Scientist: The target is a protein-arginine-phosphatase from Bacillota. The site spans helices, strands and loops, mixing hydrophobic side chains with several lysines.

Target sequence: MNILLVCTGNTCRSSMAEGIFKQMLIDSNVENINVSSAGLSAFQGDRANQKAIDVLKNQGIDISGHRARQLTGEMINSSDLILTMTDAHKMSILNYAPKSKGKVFTLKEYARITGGEESGNINLDIHDPYGREYSVYESVMSEIRYEIESIVNKMKQKNN

Starting 65-residue minibinder: GNQNAPKKSDKELLKIAVKILKEVEAFQKKSKDEKKIDAFIDEKIKDYNDEDQETMRNMIYTFLQ

Predicted structure:
């Protein structure tokens, strides 16, 4: 199963989400899941934001090797599931690639559905930490980790 | 499918797909046969237009993996 994580620049939210997801899959012995990330408006080859690197390093996760990728049609087509940080990101993908209908969700909505929660009038966005201090990056990282944990826990049940 | 049925928004389709997903999960307690699961899903979505059926099928299968 190929999972693609998407934000705007692929240097803050989606780079952290990729690192967290990969580490949880390893820690949980979940196999046959490939995780990658891209940005809607990325500068190809940019490093992850230093605060994103530092926040994850403090959690034992190394994303210093991350290089930003511009989202392509091939990435969308080859993905089985696309998880966006915001509803605006989701709508942008659906506008440019209408055939991706049915495999594009926000991270929060997918995680909540996987956890057995009803969809409702809930804020489905992971807020943008860009230009903010380290504590905002920690808050965003913790929010991302919480949602990914719900997804990985469901995957663990199916592997057993 | 019903080609004359009106198209639904992505939010409407997701709500419907989630309700069907809960029914599929309950059905999976009775049977793990993939062909029976596929037929169960197809029966639940048959009255929607072909594009909406494909969208909802794709949504449901991302959660069934």
């Amino acid at each position: 199963m190929n999972i693609l994580l998407v934000c705007t620049g692929n240097t803050c939210r989606s780079s952290m989400a990729e690192g967290i997801f990969k580490q949880m899959l390893i820690d949980s012995n979940v196999e046959n899941i490939n995780v990658s990330s891209a940005g809607l408006s990325a500068f190809q080859g940019d490093r992850a934001n230093q605060k994103a690197i530092d926040v994850l390093k403090n959690q034992g996760i190394d994303i210093s090797g991350h290089r930003a990728r511009q989202l392509t049609g091939e990435m969308i087509n080859s993905s089985d599931l696309i998880l966006t940080m915001t509803d605006a990101h989701k709508m942008s993908i659906l506008n440019y690639a209408p055939k991706s209908k049915g495999k594009v969700f926000t991270l929060k909505e997918y995680a909540r559905i996987t956890g057995g929660e009803e969809s409702g009038n809930i804020n489905l966005d992971i807020h943008d930490p860009y230009g903010r201090e380290y504590s905002v990056y920690e808050s965003v990282m913790s929010e991302i980790r919480y949602e990914i944990e719900s997804i990985v826990n469901k995957m663990k049940q199916k592997n057993n | 499918g019903n080609q004359n049925a009106p198209k639904k928004s992505d939010k409407e389709l997701l709500k419907i797909a989630v309700k069907i997903l809960k029914e599929v999960e309950a059905f999976q307690k009775k049977s793990k046969d993939e062909k029976k699961i596929d037929a169960f899903i197809d029966e639940k979505i048959k009255d929607y237009n072909d594009e909406d059926q494909e969208t909802m099928r794709n949504m449901i299968y991302t959660f069934l993996q």

Colleague: Every complex here is a computed model, and every outcome a prediction rather than a measurement. Initially, the binder's first and third helices cover target Phe105 and Ile113. Each variant is built on, and compared with, the incumbent, the best design so far.

Scientist: What do L21Y and T55I do?

Colleague: The variant ranks better and becomes the incumbent. In the first helix, binder Leu21 only grazes target Ile113, whereas the larger tyrosine lies against Ile113 and Thr114. In the third, Ile55 keeps threonine's contact with target Lys101. Either mutation could contribute.

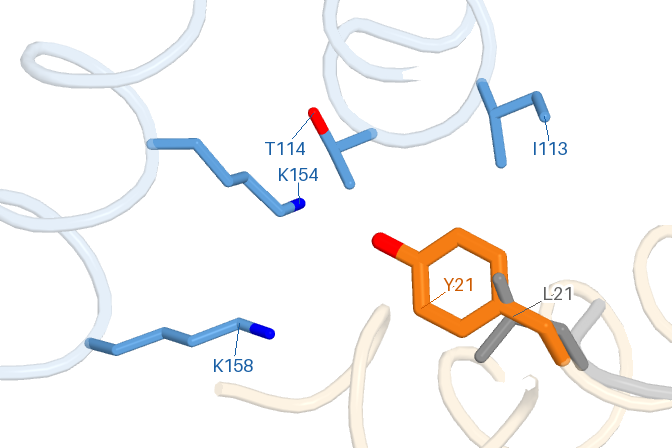
L21Y near target Ile113 and Thr114, with the old side chain gray, the new orange and target residues blue. In every panel, a dashed line is a polar contact in that particular model; some don't hold up in repeat predictions, and the text doesn't count them.

Scientist: And L14D with F63M?

Colleague: That ranks far worse. Binder Leu14 and Phe63 both rest on target Phe105, with Phe63 also reaching Tyr110, Ile113 and Thr114. The variant cannot be placed reliably, so disrupted hydrophobic packing is only an inference.

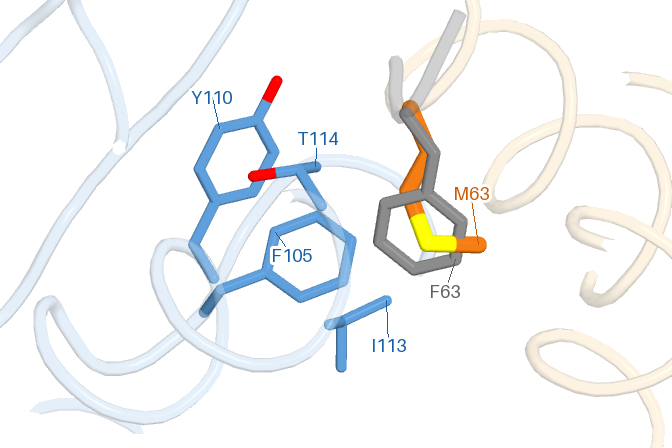
F63M with target Phe105, Tyr110, Ile113 and Thr114.

Scientist: What about L14E and L64I?

Colleague: They are predicted to be deleterious. Binder Glu14 gives up leucine's contact with target Phe105 and forms a salt bridge to Lys90, but sits near Glu109, which probably repels it. Binder Ile64 keeps its backbone hydrogen bond to target Lys158.

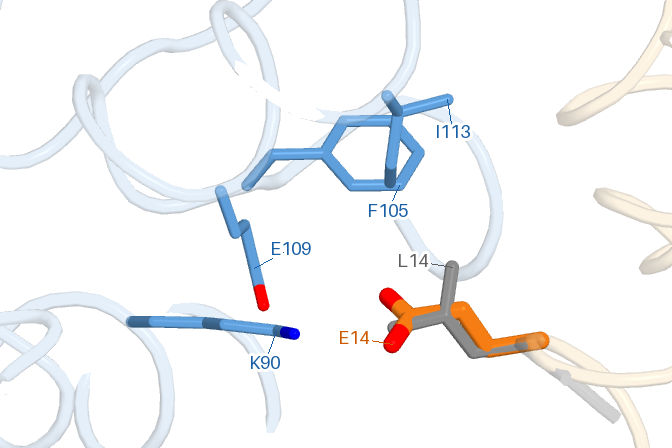
L14E with target Lys90, Phe105 and Glu109.

Scientist: How does D10L fare with F63M?

Colleague: It underperforms badly in silico. Binder Asp10's salt bridge to target Lys101 gives way to nonpolar contact with Leu94 and Lys101, while binder Met63 loses target Tyr110 and Thr114. Both losses may matter.

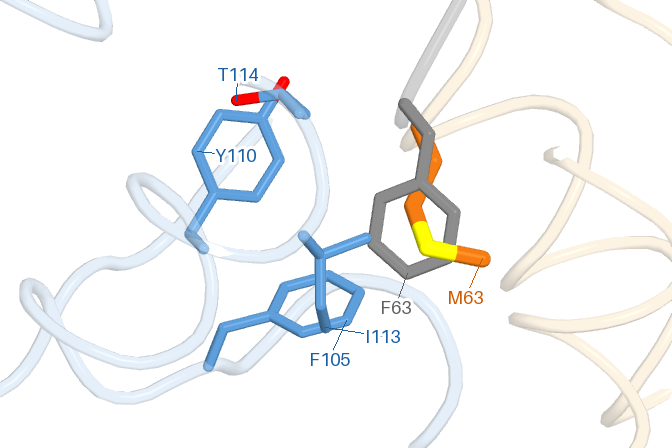
F63M beside target Phe105, Tyr110, Ile113 and Thr114.

Scientist: Y21F and L64I?

Colleague: The pair ranks worse. Lacking the hydroxyl, binder Phe21 has no lasting contact with target Ile113 or Thr114, and binder Ile64 now only brushes target Lys158, without the hydrogen bond.

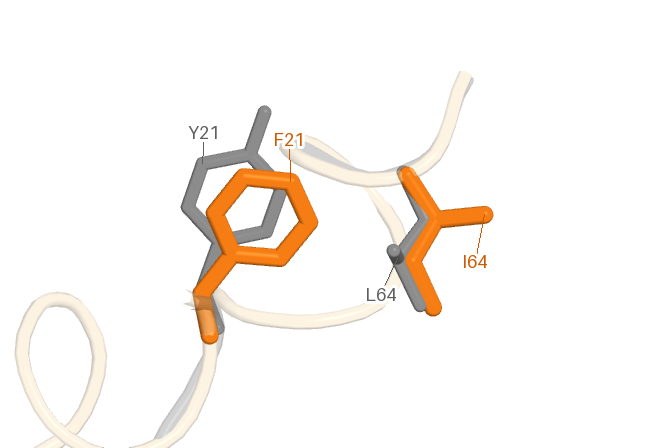
Y21F and L64I, with the old binder overlaid on the new pose.

Scientist: What happens with D10Q and F63M?

Colleague: This variant underperforms in silico. Binder Gln10 trades the salt bridge for hydrogen bonds to target Lys90 and the backbone of Lys101 and Val104. The binder shifts, its Met63 makes only glancing contacts, its Tyr21 disengages, and its Glu25 loses a salt bridge to target Lys154.

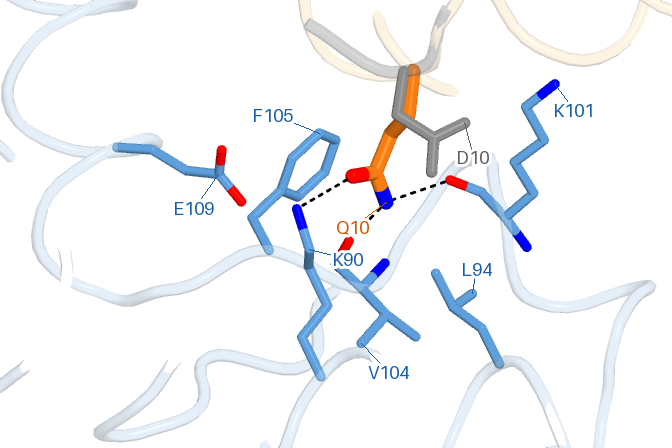
D10Q near target Lys90, Lys101 and Val104, with the old binder overlaid on the new pose.

Scientist: And D10N with Y21A?

Colleague: They are predicted to be strongly deleterious. Binder Asn10 also exchanges the salt bridge for bonds to the target backbone, and little Ala21 reaches neither target Ile113 nor Thr114. The binder moves, taking its Phe63 off target Phe105. The new hydrogen bonds apparently cannot compensate.

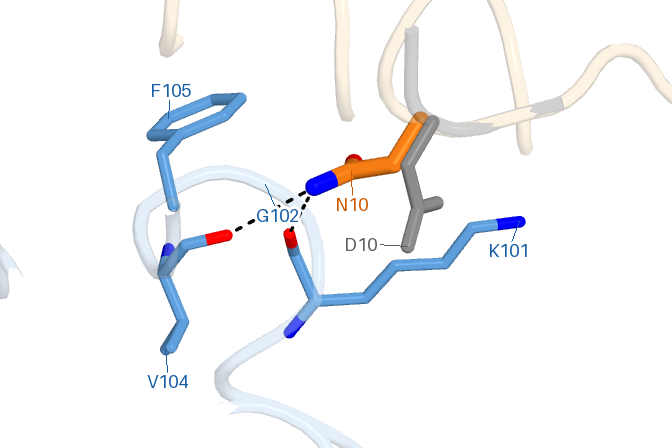
D10N near target Lys101 and Val104, with the old binder overlaid on the new pose.

Scientist: What of Y21L and N58E?

Colleague: The ranking is about the same, so the incumbent stays. Binder Leu21 again just skims target Ile113, and binder Glu58 sits against target Gly102 as asparagine does. Binder Leu14 regains target Ile113, perhaps offsetting the loss. This cautions against crediting tyrosine alone for the earlier gain.

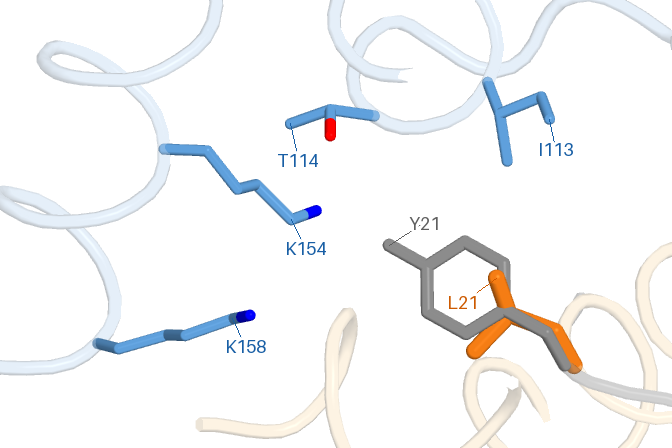
Y21L with target Ile113 and Thr114.

Scientist: How about F63L and Q65L?

Colleague: The variant outperforms the incumbent in silico, and both mutations carry forward. Binder Leu63 retains target Phe105, Tyr110 and Ile113. At the binder's tip, Leu65 keeps target Met1, adds Asp80 and takes over the backbone hydrogen bond to Lys158. An aromatic ring at binder position 63 thus seems dispensable.

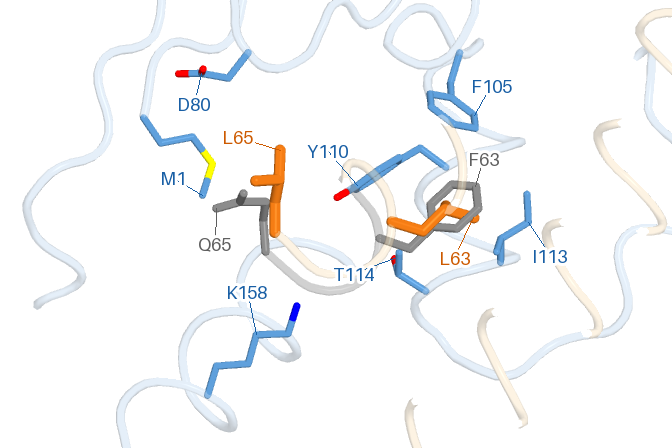
F63L and Q65L with target Met1, Asp80, Phe105, Tyr110, Ile113 and Lys158.

Scientist: L14Y with T62Q?

Colleague: That ranks far worse. Binder Tyr14 adds target Phe105 to its Glu109 contact. However, binder Thr62 nestles against target Leu81, Lys103 and Phe105 and hydrogen bonds to Gly102's backbone, all of which glutamine loses. That niche may need threonine's compact pairing of methyl and hydroxyl.

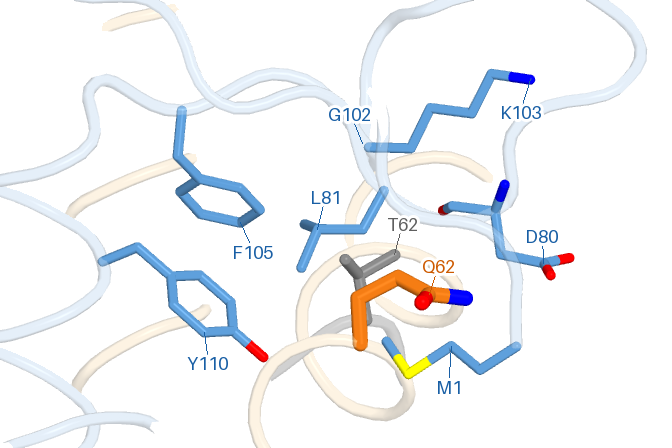
T62Q with target Leu81, Gly102, Lys103 and Phe105.

Scientist: What do D10E and Y48H do?

Colleague: They are predicted to be beneficial, giving a new incumbent. One carbon longer than aspartate, binder Glu10 moves the salt bridge from target Lys101 to Lys90 and leans on Leu94. Binder Leu14 regains target Phe105. Binder loop position 48 has no stable target contact either way, so Glu10 is the likelier contributor, though it is not isolated.

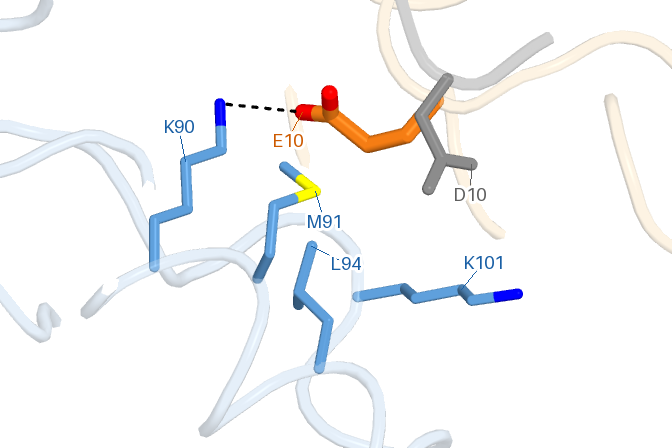
D10E with target Lys90, Leu94 and Lys101.

Scientist: And Y21I with L65Q?

Colleague: In silico, it underperforms by a wide margin. Binder Ile21 loses target Ile113 and Thr114, while binder Gln65 leaves target Asp80 and hydrogen bonds to Met1's backbone. The binder repositions, breaking its Glu10 bridge to target Lys90.

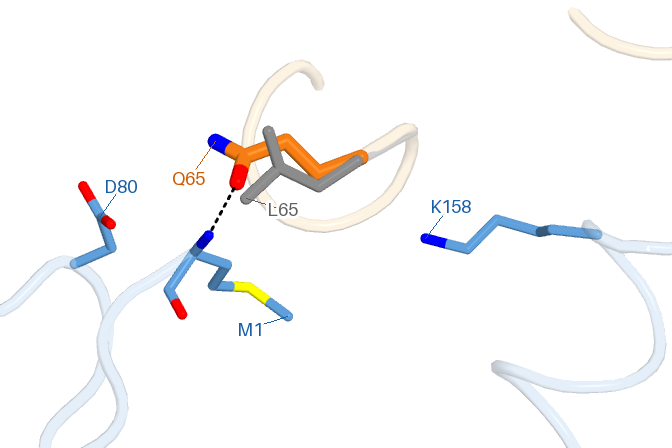
L65Q near target Met1, Asp80 and Lys158, with the old binder overlaid on the new pose.

Scientist: Y21T and T62Y?

Colleague: The prediction is strongly deleterious. Binder Thr21 lacks tyrosine's contacts. Binder Tyr62 reaches target Met1 and Asp80 but abandons Leu81, Phe105 and Gly102, suggesting that the ring is too bulky for threonine's niche.

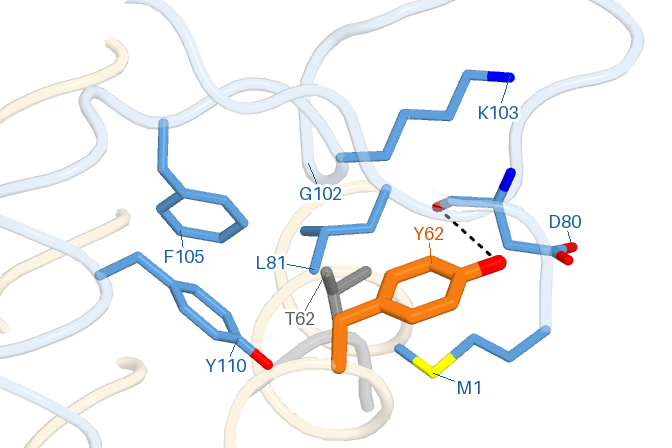
T62Y with target Met1, Asp80, Leu81 and Phe105.

Scientist: What about Q3D and E25L?

Colleague: They are predicted to be neutral, and neither is kept. Binder loop position 3 has no persistent target contact before or after. Leucine removes binder Glu25's salt bridge to target Lys154, so that bridge appears to add little.

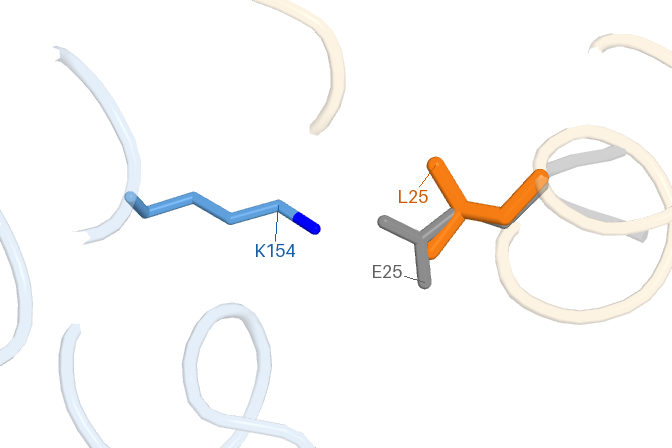
E25L with target Lys154.

Scientist: How do Y21V and L63F fare?

Colleague: Together they rank far worse. Binder Val21 loses target Ile113 and Thr114, and binder Val18 also leaves Ile113. Binder Phe63 adds target Thr114 to leucine's contacts, but that apparently cannot make up for a loosened first helix.

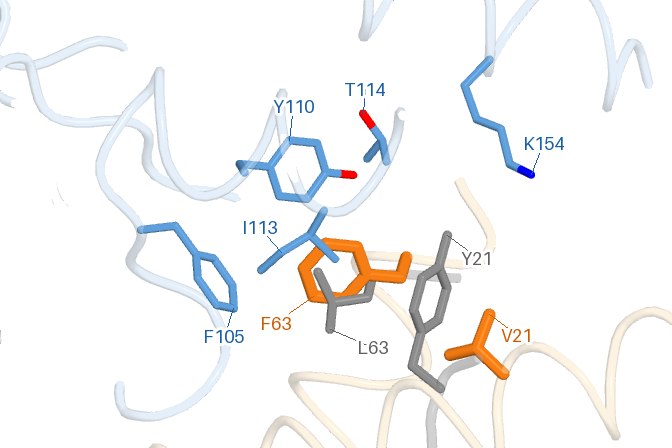
L63F and Y21V with target Phe105, Tyr110, Ile113 and Thr114.

Scientist: And V18A with N58A?

Colleague: The ranking is essentially unchanged, and the incumbent stays. Binder Ala18 still meets target Ile113, and binder Ala58 still meets target Gly102, so a methyl group seems sufficient for each contact.

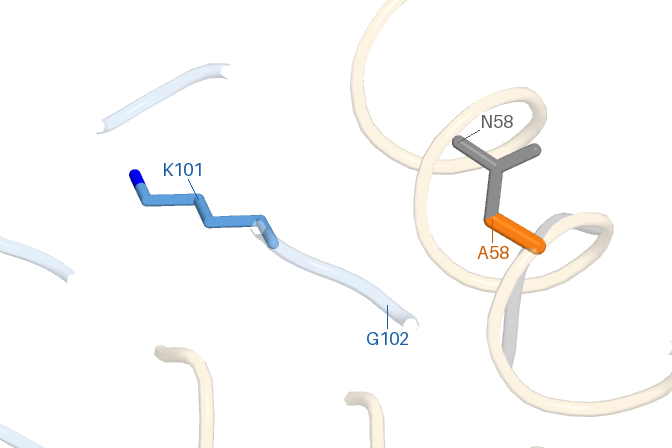
N58A with target Lys101 and Gly102.

Scientist: Which design is best overall?

Colleague: The one carrying D10E, L21Y, Y48H, T55I, F63L and Q65L. It ranks far better than the start, with a confidently predicted interface.

Final sequence: GNQNAPKKSEKELLKIAVKIYKEVEAFQKKSKDEKKIDAFIDEKIKDHNDEDQEIMRNMIYTLLL

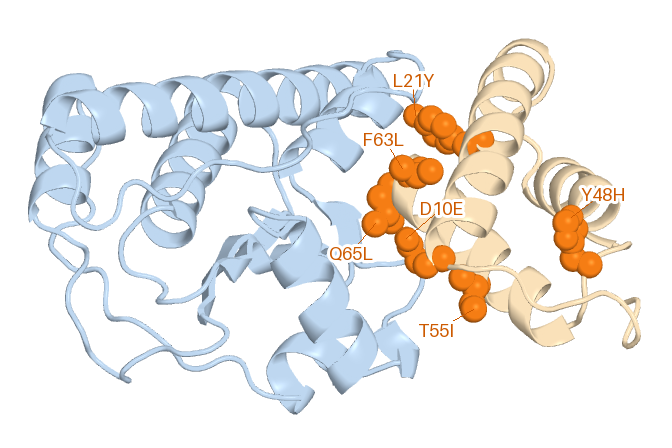
The final complex, with the target pale blue, the binder pale orange and side chains that differ from the start as orange spheres.

Scientist: So what does this target want from a binder?

Colleague: The predictions favor hydrophobic cover over target Phe105, Tyr110 and Ile113, supplied by binder Leu14 and Leu63, with a compact Thr62 bonding to the target backbone. Around that core, they favor binder Glu10 beside target Lys90, binder Tyr21 against target Ile113 and Thr114, binder Ile55 along target Lys101, and binder Leu65 by target Met1. Binder positions 18, 25 and 58 look more tolerant.

The mutations come in pairs, so individual preferences are inferred. With that caveat, the predictions argue against giving the binder an uncharged residue at 10, an acid at 14, a larger side chain at 62 or methionine at 63. At 21, leucine is the only replacement tried for tyrosine whose variant holds its rank.